Interviewer: The target is a DUF5082 domain-containing protein from Listeria, with this sequence: MSADVSSLQADRNRKQAELCQVQSDQSNIQAKIERLKVAKKKVDEIQQSVDELQKAVNREREQDDTWRGKKYTTYSQFVSNGFHSDYKNYYQQIDQLYDHLCDEITRLENQASENDGLMGWLGSKLNSLGNEIDKLLHN
The binder is a 69-residue minibinder, and its starting sequence is: MTEEERQLIIRLERIQRELRRSGSRTPVIRTLQQQVEVLMRFLRSGSVPIEFIKTHVKQLEALVREILA
How does this starting design sit on the target?

Designer: It lays two helices and the loop between them against the target's helices. At one end of helix 2, P27 and V28 rest on the target's H100, and V28 also reaches L101. Further along, V38 and L39 cover the target's Y90, and R41 forms a salt bridge with the target's D86. F52, in helix 3, sits against the target's L53 and Y87, while H56 hydrogen-bonds to Y90. Near the end of helix 3, L63 and E66 lie by the target's K42. No assay stands behind any of this: the structures are modelled, and every effect on binding is a model's prediction.

Interviewer: The first candidate is V38->E + S47->F + H56->V + A62->H. That is one change in helix 2, one in the loop and two in helix 3. How does it fare?

Designer: Predicted binding is greatly reduced, so the starting design stays the best. Before the change, V38 covers the target's Y90, H56 hydrogen-bonds to that same tyrosine, and A62 touches the target's K42. With all four mutations, the model finds no position for the binder that it trusts, so there are no new contacts to read. Putting a charge where V38 met an aromatic ring may contribute, but the four can't be separated.

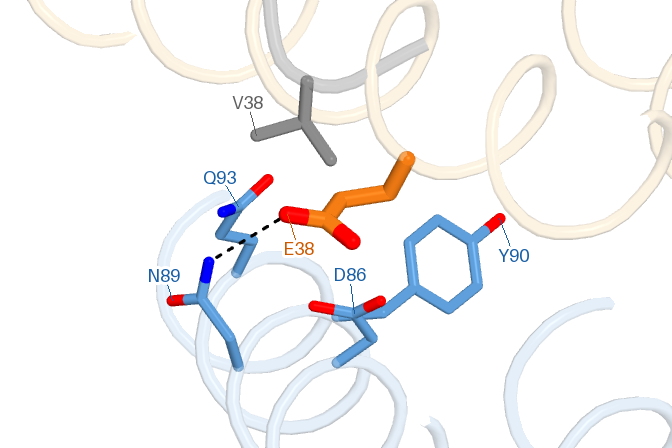
V38->E, with the old side chain in gray, the new one in orange and the target's D86, N89, Y90 and Q93 in blue. Only one of the repeated predictions is pictured each time, with dashes for its possible hydrogen bonds; the text counts only contacts that most of the models share.

Interviewer: Now V38->I alone, on the same starting design. What does the extra carbon do?

Designer: The modelled interaction is essentially unchanged, and V38 stays. I38 keeps the contact with the target's Y90 and adds one with Q93. Both side chains are greasy and similar in size, which probably explains the small effect.

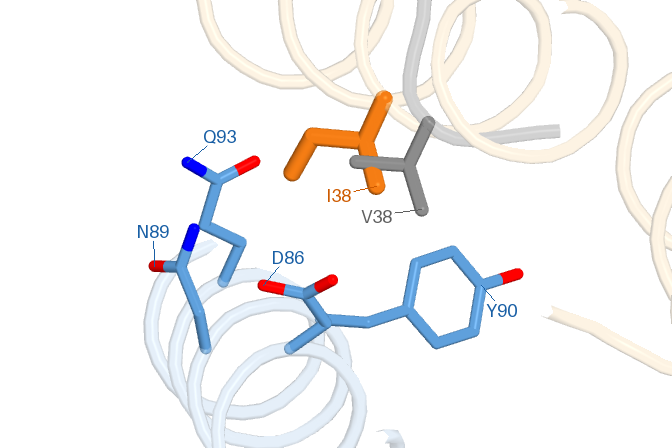
V38->I beside the target's D86, N89, Y90 and Q93.

Interviewer: The next candidate is S45->T, near the end of helix 2. S45 rests on the target's F83. What happens?

Designer: It is predicted to be harmless, neither better nor worse, so it isn't carried forward. T45 leaves F83 and only grazes the target's D86. Elsewhere, the binder's P49 picks up Y75, while L63 loses K42 and I67 loses L101. These small shifts seem to cancel out.

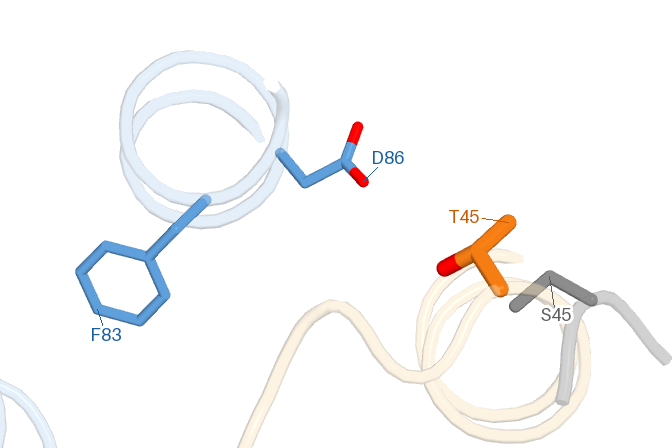
S45->T near the target's F83 and D86.

Interviewer: E66->Q swaps a charged side chain for a neutral one of similar size, late in helix 3. E66 lies against the target's V38 and K42. Does it matter?

Designer: It is expected to help, and it becomes the best design so far. Q66 now lies against the target's R35, V38 and A39 and no longer touches K42. Other contacts disappear, including backbone hydrogen bonds from the binder's I67 and A69. The contact list is mixed and doesn't really explain the gain, but this mutation was made alone, so the gain belongs to it.

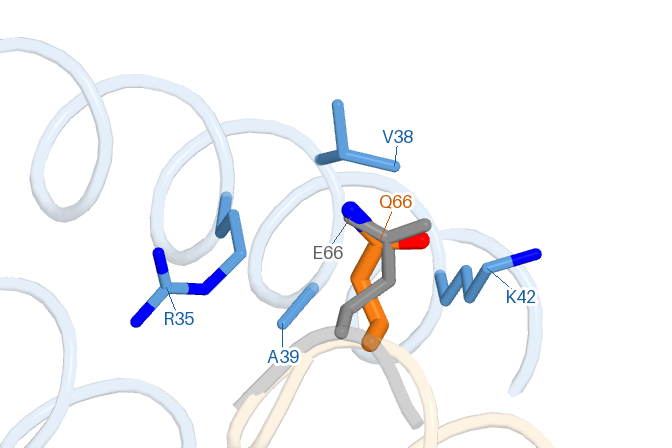
E66->Q among the target's R35, V38, A39 and K42.

Interviewer: On that new best, the candidate is R41->W + Q66->E. The second mutation restores the original glutamate. And the pair?

Designer: Together they are expected to hurt badly, so Q66 and R41 both stay. In the current best, R41 has no lasting contact with the target; W41 lies against D86. E66 keeps V38 but loses the side-chain contacts with the target's R35 and A39. The binder's T31 also lets go of Q93. Restoring E66 undoes a change that helped by itself, but how much W41 adds to the harm is unknown.

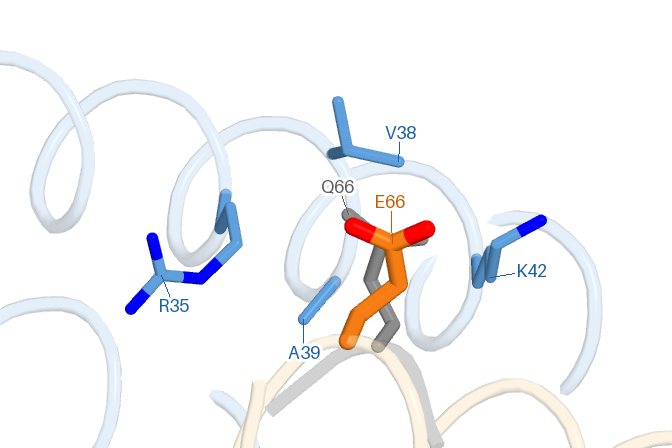
Q66->E among the target's R35, V38, A39 and K42.

Interviewer: Next is R41->H + V48->L + F52->M + L63->F, spread over helix 2, the loop and helix 3. What is the prediction?

Designer: Affinity is expected to drop sharply, and none of the four is kept. Beforehand, F52 sits among the target's F78, Y87, Y90 and Y91, and L63 rests on A39, K42 and V43. Afterwards the model can't place the binder with any confidence. Swapping F52's ring for a flexible methionine might loosen an aromatic cluster, but the group gives no way to check.

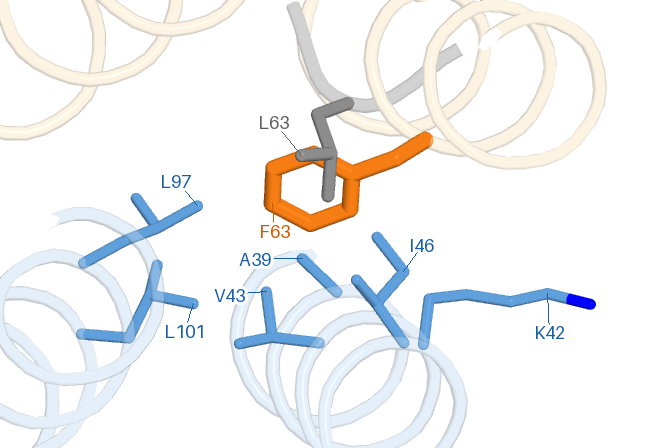
L63->F near the target's A39, K42, V43, I46, L97 and L101.

Interviewer: The candidate V38->Y + F52->W puts larger aromatic side chains in helix 2 and helix 3. Does size pay?

Designer: Predicted binding is unchanged, so V38 and F52 remain. Y38 spreads from the target's Y90 to D86, N89 and Q93. W52 gives up F78 but keeps Y87, Y90 and Y91, with a hydrogen bond to Y91. The binder's R41 also regains its salt bridge with D86. The extra contacts bring no predicted gain, and the contacts don't say why.

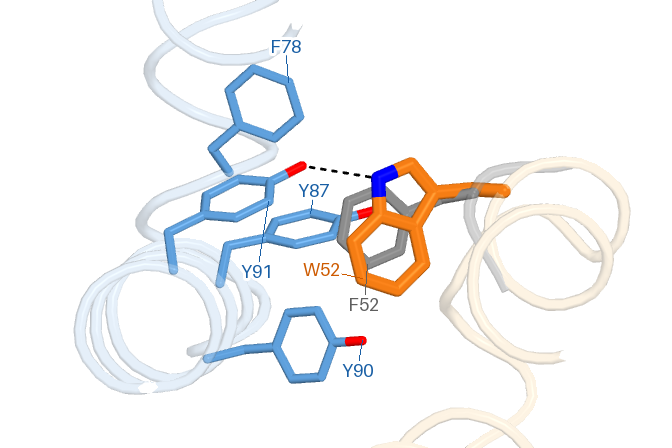
F52->W facing the target's F78, Y87, Y90 and Y91.

Interviewer: Q34->N shortens a polar side chain in helix 2, near the target's Q93. What comes of it?

Designer: No real change is predicted, and Q34 stays for now. Both versions only graze Q93. Since N34 is just as polar and the contact is slight either way, there is probably little to gain or lose.

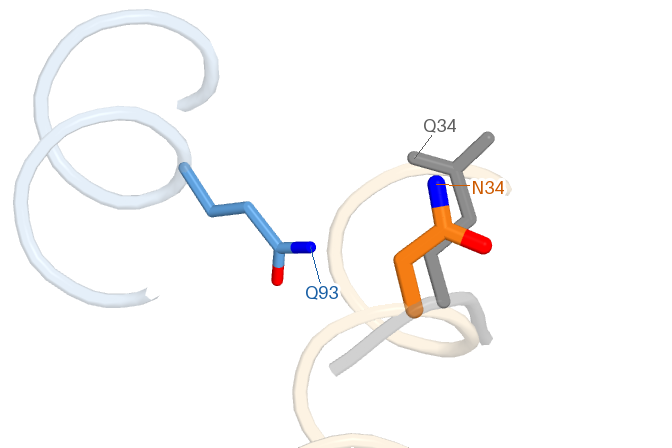
Q34->N beside the target's Q93.

Interviewer: Now Q35->I in helix 2 + H56->N in helix 3. One swaps polar for greasy, the other swaps one polar side chain for another. How do they do?

Designer: The modelled interaction gets stronger, and both mutations go into the new best design. I35 trades the target's Y90 for I94 and L97 while keeping Q93. N56 holds on to the hydrogen bond with Y90. A greasy side chain beside I94 and L97 makes chemical sense, but the two changes arrive together, so neither can claim the gain.

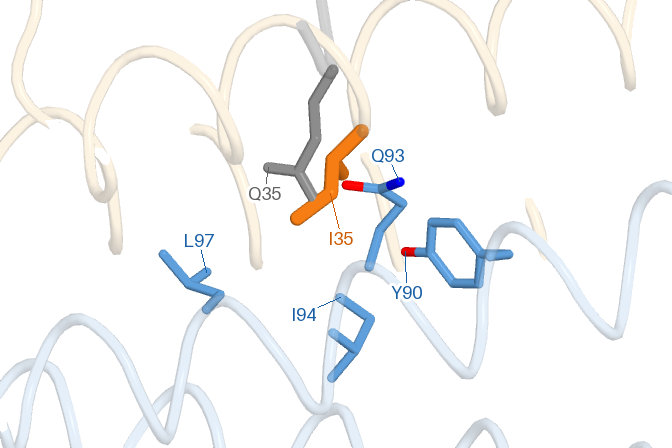
Q35->I against the target's Y90, Q93, I94 and L97.

Interviewer: With that in place, Q34->N + V38->I are tried together. Each has been seen alone. Do they add up?

Designer: They leave predicted binding where it was, and the best design so far keeps Q34 and V38. N34 gains a hydrogen bond to the target's Q93, and I38 extends from Y90 to N89 and Q93. More contacts, yet no expected benefit, which agrees with what each did alone.

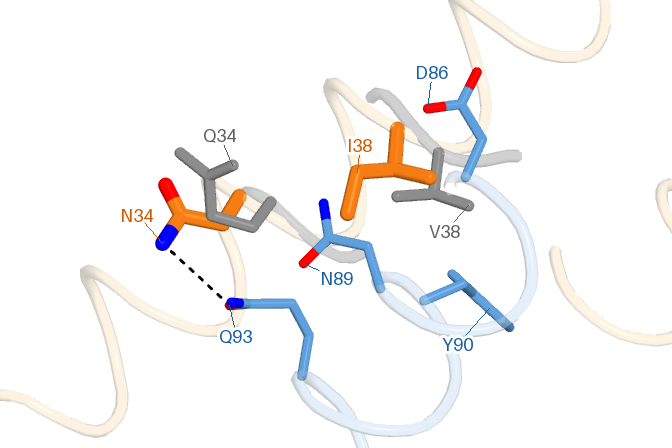
V38->I + Q34->N near the target's D86, N89, Y90 and Q93.

Interviewer: Next, V38->L + R41->H + S47->H + I67->L. Two histidines join two swaps between greasy side chains. What does the model say?

Designer: The set is predicted to be harmless but no better, so it is dropped. H41 replaces the salt bridge to the target's D86 with a hydrogen bond, and H47 adds another to the same residue. L38 reaches more of the target than V38 did, while L67 keeps only A39 of three contacts. The gains and losses may balance.

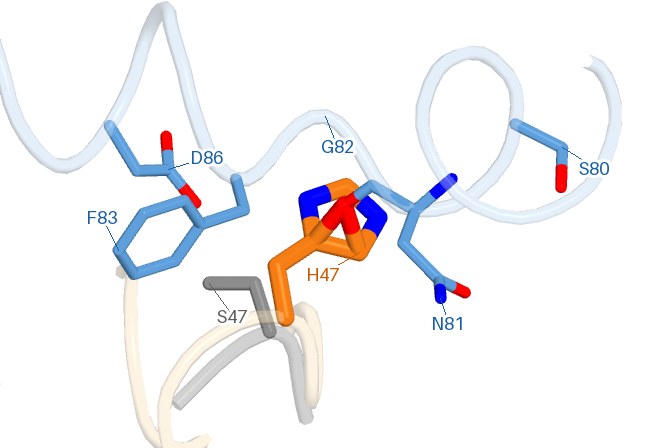
S47->H near the target's S80, N81, G82, F83 and D86.

Interviewer: The candidate V28->R + Q34->S + A62->W + L63->F brings in a charge and two big rings. Does the target accommodate them?

Designer: Affinity is expected to be much reduced, so the best design so far stands. R28 forms a salt bridge with the target's E104 but also sits near K32, a like charge. W62 and F63 touch more of the target than A62 and L63 did, yet Q66 loses its contacts with R35 and V38. Bulk at 62 and 63 may be displacing Q66, though the blame can't be divided.

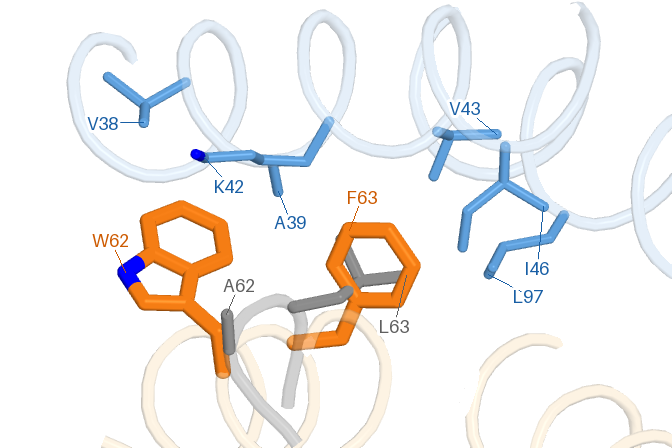
L63->F + A62->W among the target's V38, A39, K42, V43, I46 and L97.

Interviewer: Next comes Q34->L + R41->F + F42->Y in helix 2, with A69->E at the far end of the chain. What is expected?

Designer: A large loss, and all four are left out. R41's salt bridge with the target's D86 goes, and F41 finds no lasting contact to replace it. Y42 does gain a hydrogen bond to the backbone of D86, and E69 stays by R35, but V38 loses Y90. Removing the positive charge facing D86 is a plausible part of the harm, not a proven one.

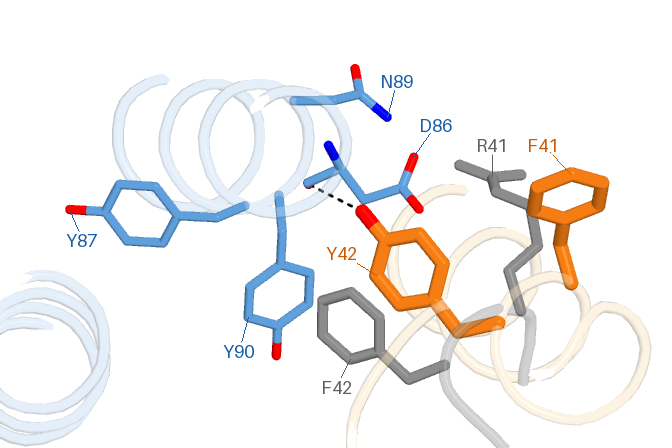
F42->Y + R41->F near the target's D86, Y87, N89 and Y90.

Interviewer: L63->V, alone, trims a greasy side chain in helix 3. Is the smaller one enough?

Designer: It makes no predicted difference, so L63 stays. V63 keeps the target's V43 and exchanges A39 for K42. The binder's Q59 gains a hydrogen bond to E45, while Q66 loses one to the backbone of R35. The site seems to accept either greasy side chain.

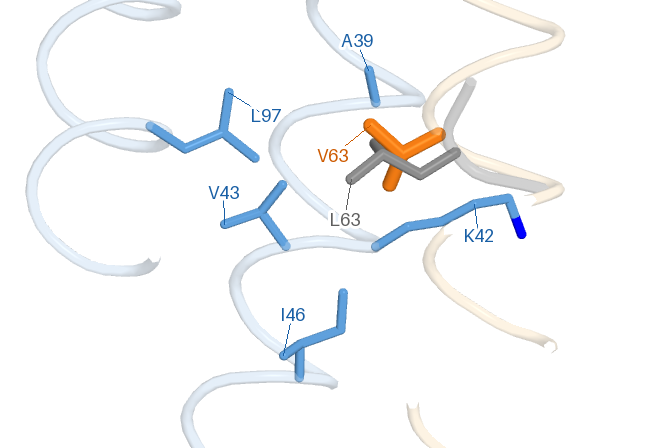
L63->V near the target's A39, K42, V43, I46 and L97.

Interviewer: Then L39->I + R41->M + S45->N + P49->N, along helix 2 and into the loop. Where does that lead?

Designer: To reduced predicted binding, so the best design so far is kept. I39 still covers the target's Y90, and N45 grazes D86 as S45 did. But M41 loses the salt bridge with D86, and N49 loses P49's contact with L53. Those two losses probably matter most, though they can't be told apart.

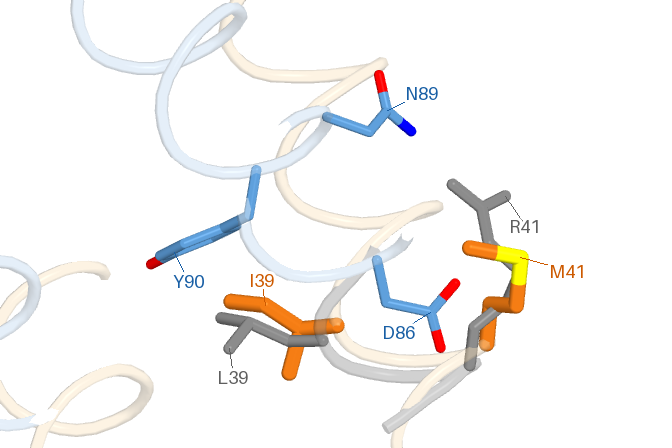
L39->I + R41->M near the target's D86, N89 and Y90.

Interviewer: Now L32->I + Q34->N in helix 2, with T55->F + L63->V in helix 3. How does this one rank?

Designer: It is predicted to be helpful, and all four mutations are adopted. I32 stays on the target's L97, N34 hydrogen-bonds to Q93, and V63 touches A39 and K42. T55 had no lasting contact; F55 now lies against E45 and S49. Q34->N and L63->V were each neutral alone on earlier versions, so F55's new contact is a reasonable suspect, but L32->I and T55->F are never tested separately.

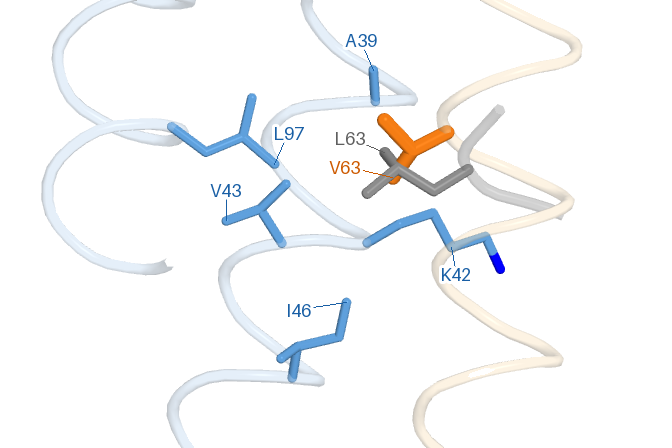
L63->V near the target's A39, K42, V43, I46 and L97.

Interviewer: So which design ends up on top?

Designer: That last one, with a large predicted improvement over the start. It carries L32->I, Q34->N, Q35->I, T55->F, H56->N, L63->V and E66->Q, and its sequence is: MTEEERQLIIRLERIQRELRRSGSRTPVIRTIQNIVEVLMRFLRSGSVPIEFIKFNVKQLEAVVRQILA

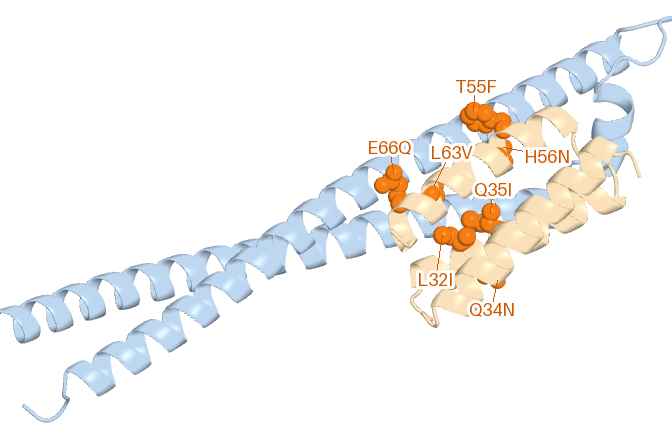
The whole final complex, with the target in pale blue, the binder in pale orange and the side chains that differ from the start as orange spheres.

Interviewer: What does this target want from a binder?

Designer: The predictions favor greasy side chains along helix 2: I32 and I35 by the target's L97 and I94, and V38 and L39 on Y90. Position 38 tolerates V or I, and apparently L or Y, while E appears only in a group that fares badly.

At 41, keep a side chain that can pair with the target's D86. R does, and H fits in one neutral set, though it also appears in a poor one. W, F and M all occur in groups predicted to be worse, never alone.

In helix 3, an aromatic at 52 suits the target's ring-lined patch, and F55 adds contact beside it. Position 56 favors a polar side chain that can hydrogen-bond to Y90; H and N both do. At 63, L or V is enough, and F turns up only in sets predicted to do much worse. At 66, neutral Q is favored over E, the clearest single lesson here, even though the contacts don't explain it.

P49 looks worth keeping for its greasy contacts. Above all, more contacts don't guarantee stronger predicted binding: several candidates gain them and stand still, or fall back.